The target is a galectin from Panagrolaimus davidi, possibly a single domain of it.

Target sequence: MTHELNVDSTYIRLVRPNDRFSITLTANYQKNIAFRIRADNQMVFVGCKGGMFRKPGENVTVNFFVQSEFDTFKISVDYTEVETAANENPFFGELQPRQELVKIIKIEVHSVDNDN

Starting binder sequence: MSLKEKLMKIVKDPNKSVEEKVYAMEDEFDKSMKKYSKEERKKILKEILKELEEVKKIASDEALKKALEAFIFVGNELLKKGNPYEFFGPPKKQ

Predicted starting complex, target first:
């Protein structure tokens, strides 16, 4: 385990005409972790934009809907440690996390044809 | 204006892109926790989703069908948020 927050895949093949996929995030850290999920394409909708893990071993499955096909796009999972007393996800609050404390996981998604 | 009326107005707004409508719906839904209980918000959202599914079934325009799929996707994801703070923490300060 090399990361405080793990994803189940950093490379996804989305076989046409499938327009949905998922990733699973798992916390591997004793302290609280806040995260945010972004897509680099405005036609990709994210079911869970972010959240907080408060215990190691917690996970969430994030669903995606692709309204329009592209050959390739990327998902970013930004995360940072937060204090145990924190009640607010800093990515969605008034004060953004310090950039040097934010870690980023990139997930590449390729839309491909079915190989008949 | 009721939450349902606000959300339906956003869906029908001819001046918003699909992306803008999705963000507006999410924002309006999150703001509504000041006035509506968790159960009331879920009930209203289920009613809206049922209406959108019916419109999608009879729609002949593919662009409209695709937009409705995006709204239904987002609505179903909002339904899965049990406590509004479960994944996001408190939203905006009041």
């Amino acid at each position: 385990m090399t990361h405080e927050l793990n994803v189940d895949s950093t490379y996804i093949r989305l076989v046409r005409p499938n327009d949905r996929f998922s990733i699973t995030l798992t916390a591997n850290y004793q302290k609280n972790i806040a995260f945010r999920i972004r897509a680099d394409n405005q036609m990709v909708f994210v079911g869970c934009k972010g959240g907080m893990f408060r215990k190691p071993g917690e996970n969430v499955t994030v669903n995606f809907f692709v309204q329009s096909e592209f050959d390739t796009f990327k998902i970013s999972v930004d995360y940072t440690e937060v204090e145990t007393a924190a009640n607010e996800n800093p990515f969605f609050g008034e004060l953004q996390p310090r950039q040097e404390l934010v870690k980023i996981i990139k997930i590449e998604v390729h839309s491909v044809d079915n190989d008949n | 204006m009721s939450l349902k009326e606000k959300l339906m107005k956003i869906v029908k707004d001819p001046n918003k892109s699909v992306e803008e409508k999705v963000y507006a719906m999410e924002d309006e839904f999150d703001k509504s926790m000041k006035k509506y209980s968790k159960e009331e918000r879920k009930k209203i959202l289920k009613e809206i989703l049922k209406e959108l599914e019916e419109v999608k079934k009879i729609a002949s325009d593919e662009a409209l069908k695709k937009a409705l799929e995006a709204f239904i996707f987002v609505g179903n994801e909002l339904l899965k948020k049990g406590n509004p703070y479960e994944f996001f923490g408190p939203p905006k300060k009041q």

Every structure and binding outcome here is computed from models of the complex, not measured.

Round 1. What does E19->R, in the binder's helix 2, do to the starting design?

Prediction: The binder is far less likely to bind, by the model. E19 rests against target Q42, but with the longer, oppositely charged arginine, no reliable pose emerges. That contact alone does not explain the drop, and the starting design remains the current lead.

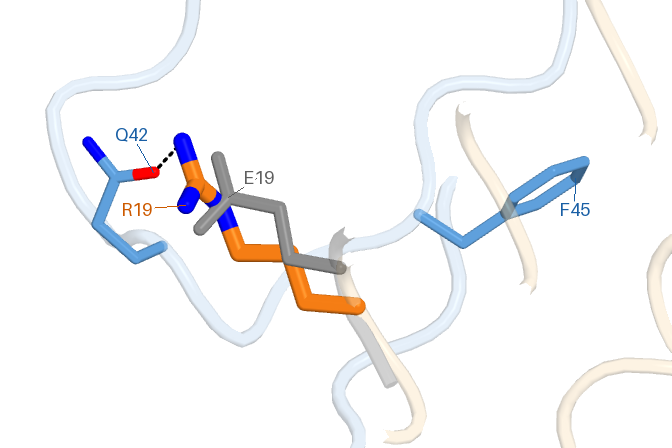
E19->R near target Q42 and F45, with the old side chain gray, the new one orange and target residues blue. Here and below, any dashes link polar atoms that lie close in one sampled model; the text follows the consensus of the predictions, so the two can differ.

Round 2. What about V18->L in helix 2, with the loop mutations F87->I and K93->R?

Prediction: The modelled interaction gets much weaker. In the current lead, V18 grazes target F45 and Q67, F87 meets target C48, and K93 meets target E94. The variant cannot be placed with confidence, so no mutation can be singled out. None is kept.

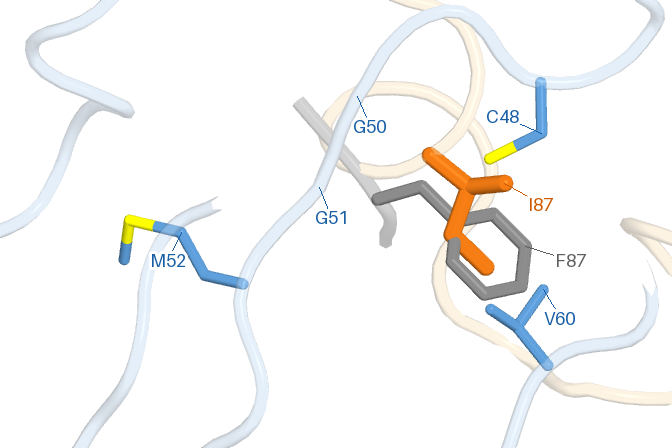
F87->I near target C48, G50, G51, M52 and V60.

Round 3. How does the binder fare with E19->Q, E77->V in helix 4 and F88->R in a loop?

Prediction: It underperforms badly in silico, with no dependable pose, and is dropped. Valine cannot make E77's side-chain hydrogen bond to target N63, and arginine puts a positive charge where F88 lies against target K49. Either could hurt, as could altering E19's contact with target Q42.

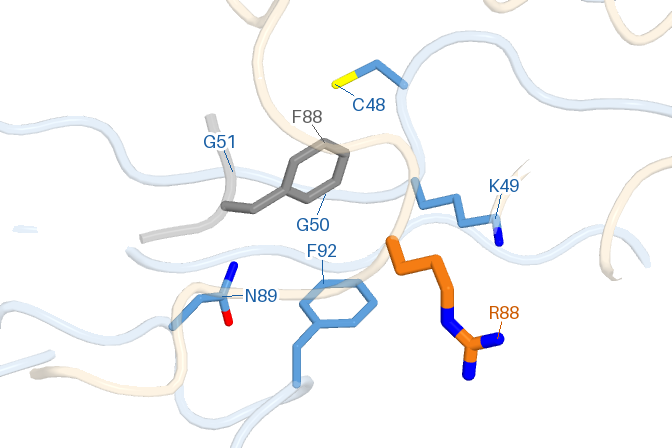
F88->R near target C48, K49 and F92, with the variant laid onto the earlier pose.

Round 4. What follows from Y23->E and D27->E in helix 2, plus P90->N in a loop?

Prediction: These are predicted to destabilize the complex severely and are discarded. Y23 only brushes target K49, D27 has no steady partner, and P90 touches target E88. With the variant's position uncertain, these sparse contacts leave the cause open.

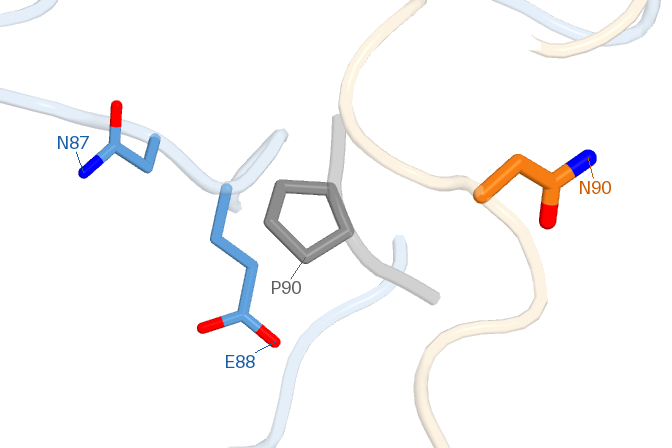
P90->N near target N87 and E88, with the variant laid onto the earlier pose.

Round 5. What happens when helix 4 takes K66->F, E69->R and F73->V?

Prediction: The trio is predicted to weaken binding greatly, and no clear pose survives. K66 touches target Q67, while E69 touches target F65 and sits near the like-charged target D19. F73 spreads across target F45, V46, G47, N63, F64 and F65. Valine is probably too small to cover that largely nonpolar patch, though it is not tested alone. The current lead stands.

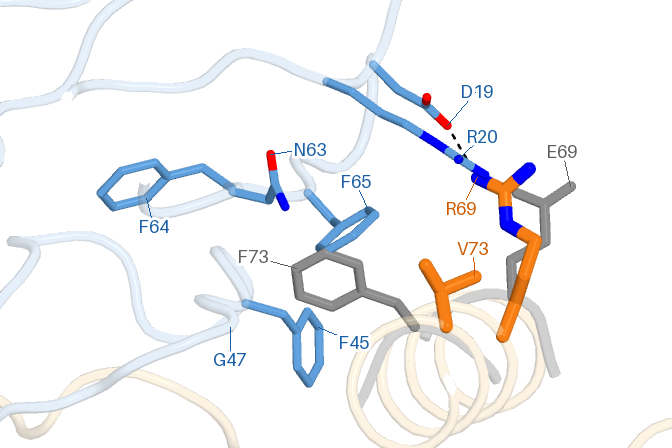
F73->V and E69->R near target D19, F45, N63 and F65.

Round 6. What is the effect of the single loop mutation K92->L?

Prediction: The modelled interaction gets weaker. Leucine reaches target R38, where lysine had no steady partner, and the binder shifts. Its E26 and F71 gain target F45, and K66 forms a salt bridge with target D19. However, V22 and F73 lose target F45, and E69 loses target F65. The new contacts apparently do not repay the lost packing, so K92 stays.

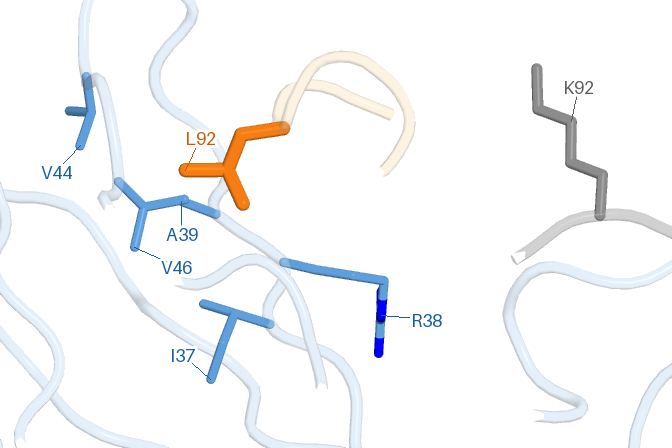
K92->L near target R38, A39 and V44, with the old binder laid onto the new pose.

Round 7. What comes of P90->S, in the same loop?

Prediction: The binder is far more likely to bind, by the model. Proline's contact with target E88 disappears, and serine finds no steady replacement. Instead the pose shifts, bringing binder P84 against target C48 and G51, and binder Y85 against target F92. Removing the rigid proline may let the loop settle differently. This becomes the current lead.

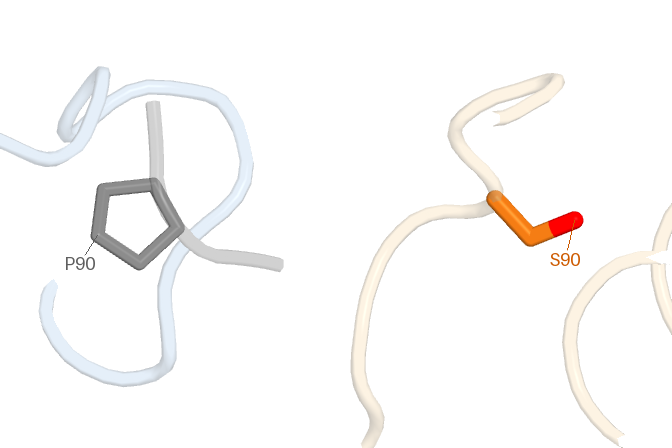
P90->S, with the old binder laid onto the new pose and no target residue close enough to draw.

Round 8. How do E19->R, D27->E and the loop mutation K81->A perform together?

Prediction: The variant outperforms the current lead in silico and replaces it. R19 touches target Q42 just as glutamate did, and positions 27 and 81 have no steady contact before or after, so the contacts do not explain the gain. E19->R fared badly alone in round 1, which suggests its effect depends on the rest of the binder.

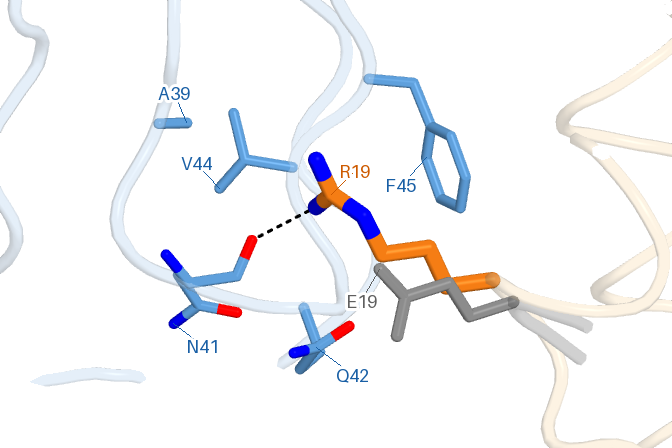
E19->R near target N41, Q42 and F45.

Round 9. What do V18->I, K66->R and A70->S, spanning helices 2 and 4, bring about?

Prediction: The modelled interaction gets much weaker. R66 adds a salt bridge to target D19 and hydrogen bonds to the target backbone at V66 and Q67, while S70 touches target F65 as well as F45. But the pose shifts: position 18 leaves target M43, binder E69 loses its hydrogen bond to target Q67, and binder Y85 leaves target G50 and G51. Those losses, or a polar hydroxyl beside aromatic rings, may outweigh the additions. The set is dropped.

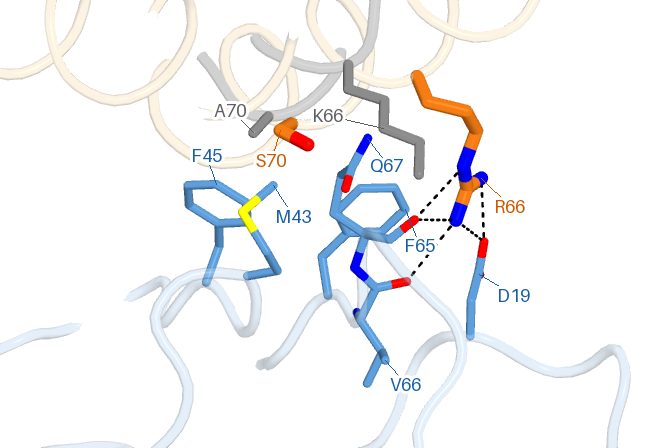
K66->R and A70->S near target D19, F45, F65 and Q67.

Round 10. Where do E69->Q, F73->H and E77->Y, all in helix 4, leave the binder?

Prediction: It is far less likely to bind, by the model, which finds no convincing placement. E69 and E77 hydrogen-bond to target Q67 and N63, and both bonds are put at risk. Histidine also offers a smaller, more polar ring to the patch around target F45 and F65. The current lead is unchanged.

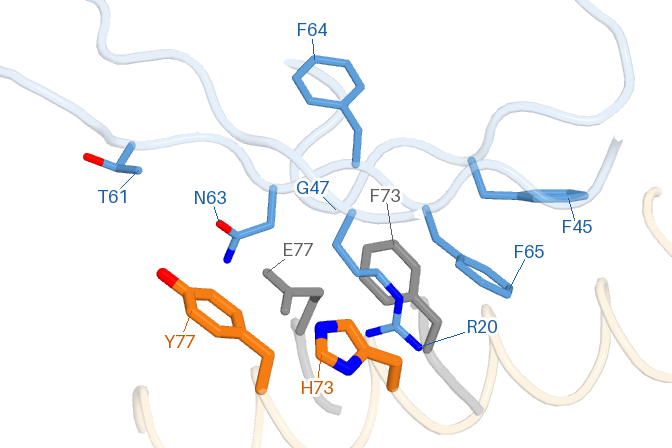
F73->H and E77->Y near target F45, N63 and F65, with the variant laid onto the earlier pose.

Round 11. What results from E26->D in helix 2, with F73->L and E77->P in helix 4?

Prediction: They are predicted to destabilize the complex greatly, leaving its arrangement unresolved. Aspartate shortens the side chain that forms a salt bridge with target K49, leucine lacks F73's flat ring, and proline tends to break helices and cannot replace E77's hydrogen bond. Any could contribute, and none is kept.

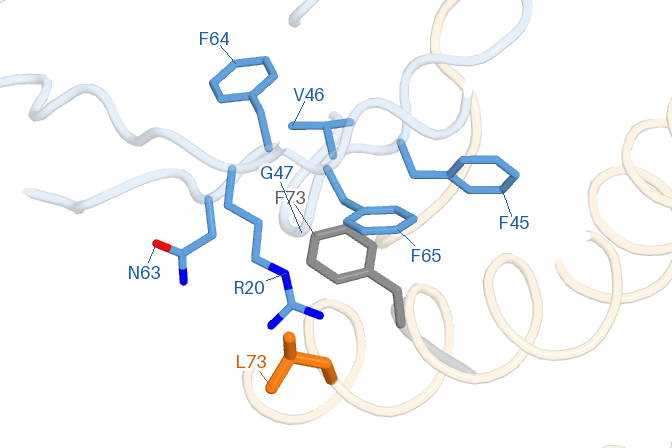
F73->L near target F45, G47, N63 and F65.

Round 12. What about V18->L, with E69->M and K80->F in helix 4?

Prediction: This variant underperforms in silico and is set aside. L18 keeps target M43 and adds target F45. M69 still touches target F65 but loses the hydrogen bond to target Q67, and F80 gives up lysine's faint contact with target N63. The missing hydrogen bond is a plausible, unproven cause.

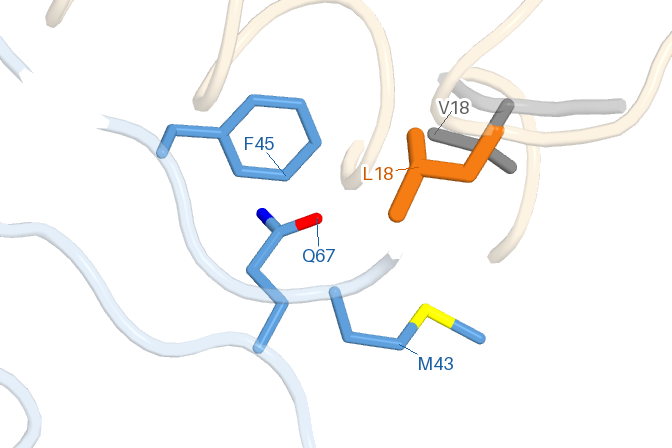
V18->L near target M43, F45 and Q67.

Round 13. What does K66->R do by itself?

Prediction: The modelled interaction stays about the same. Both residues lie against target Q67 and hydrogen-bond to it through their own backbone, which needs no particular side chain. Round 9's drop therefore probably involves its other mutations, alone or in combination with this one. K66 stays.

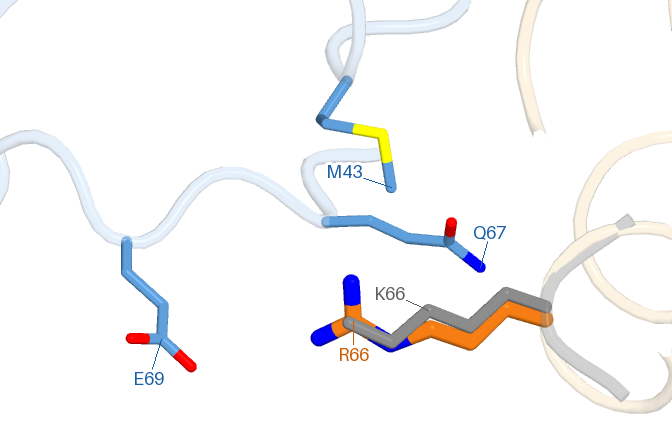
K66->R near target M43, Q67 and E69.

Round 14. How does the binder respond to E69->K, E77->D and the loop mutation Y85->K?

Prediction: These are predicted to weaken binding sharply, and no trustworthy pose remains. The charge reversal at 69 and shorter reach at 77 may disrupt the hydrogen bonds to target Q67 and N63. Lysine also removes the ring that covers target G50 and G51. All three are discarded.

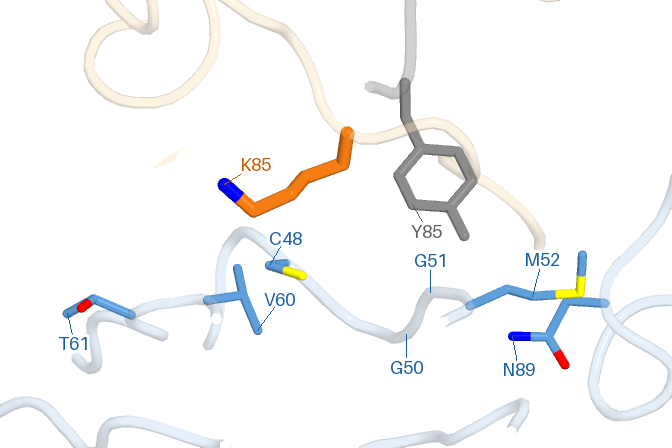
Y85->K near target C48, G50, G51 and M52.

Round 15. What happens with R19->F, F73->I and Y85->I?

Prediction: The variant underperforms by a wide margin in silico and is dropped. F19 keeps target Q42 and adds target F45, but I73 retains only target N63 and F65, losing F45, G47 and F64. In the shifted pose, I85 trades the target's glycines for its F35, C48 and V60. Other contacts form, while binder V18 leaves target M43 and binder E77 leaves target G47. Reduced coverage at 73 is a likely contributor.

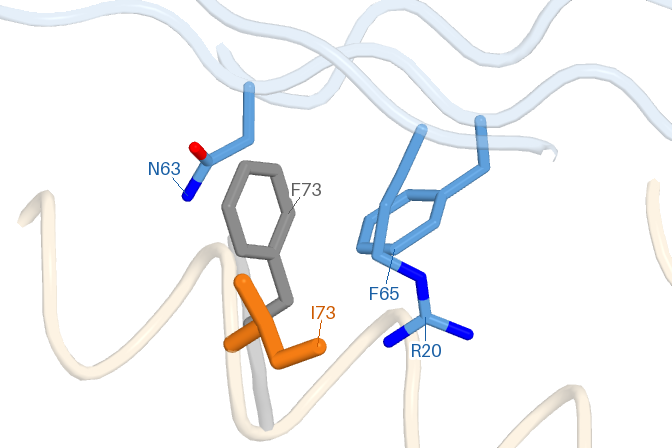
F73->I near target R20, N63 and F65, with the old binder laid onto the new pose.

Round 16. What is the effect of E26->Q alone?

Prediction: The modelled interaction gets much weaker. The salt bridge to target K49 becomes a hydrogen bond, and binder Y85 loses target G51. Glutamine is close to glutamate in size but neutral, so the negative charge appears to be what matters. E26 stays.

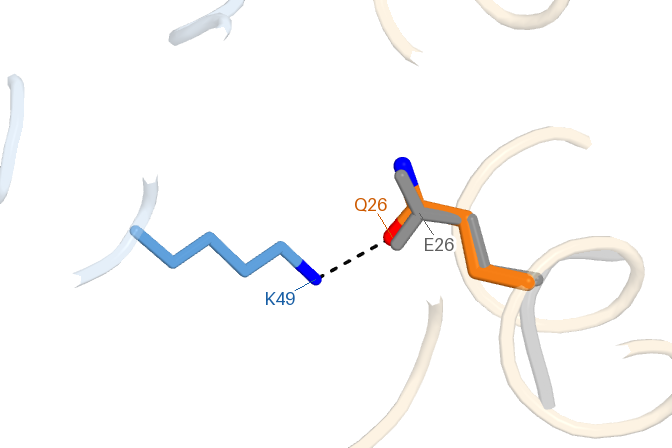
E26->Q beside target K49.

Round 17. What do the loop mutations E86->D, K93->R and Q94->N do?

Prediction: Together they are predicted to strengthen binding, and all are carried forward. None of these positions contacts the target steadily, before or after, so the effect seems indirect. The pose shifts: binder R19 gains a hydrogen bond to target Q42, K66 gains one to the backbone of target Q67, and F88 meets target K49, while Y85 leaves target G50.

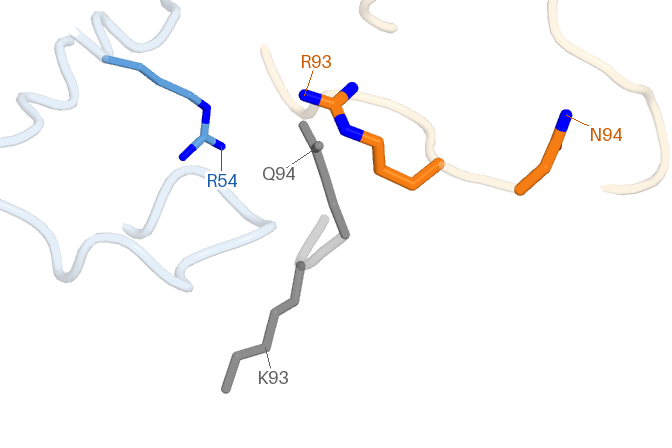
K93->R and Q94->N near target R54, with the old binder laid onto the new pose.

The best design overall is that of round 17, carrying E19->R, D27->E, K81->A, E86->D, P90->S, K93->R and Q94->N. Its interface is modelled with confidence, and it is predicted to bind far better than the start.

Final binder sequence: MSLKEKLMKIVKDPNKSVREKVYAMEEEFDKSMKKYSKEERKKILKEILKELEEVKKIASDEALKKALEAFIFVGNELLKAGNPYDFFGSPKRN

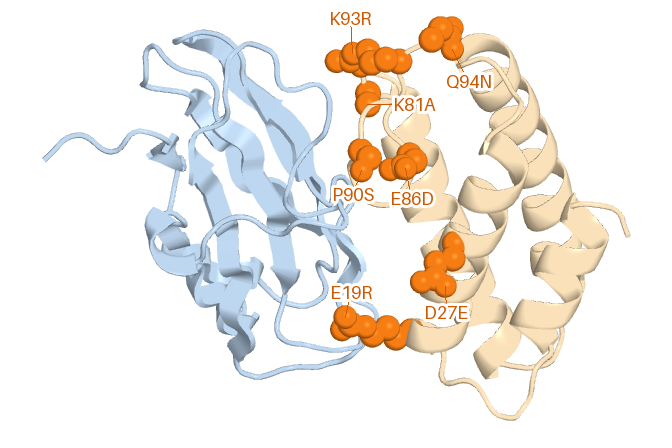
The final complex, with the target pale blue, the binder pale orange and side chains that differ from the start as orange spheres.

For this target, the predictions favor nonpolar cover for the strand surface around its F45 and F65. Binder F73 provides a broad aromatic ring there, the smaller V22 and A70 meet target F45, and V18 meets target M43. Every variant replacing F73 fares far worse in the model, though each carries other mutations too.

Around that patch, the predictions favor a negative charge at binder 26 for target K49, the requirement most directly tested. They also favor keeping binder E69 and E77 as hydrogen-bond partners for target Q67 and N63, on evidence from combined mutations. Lysine or arginine serves at binder 66, while R19's fit with target Q42 seems to depend on context.

In the binder's loop, serine is favored over proline at 90, and in the final model F88 lies against target K49 and F92, with P91 against target M52. The predictions argue against neutralizing E26, shrinking F73, or adding contacts at the cost of the established packing on target F45 and F65.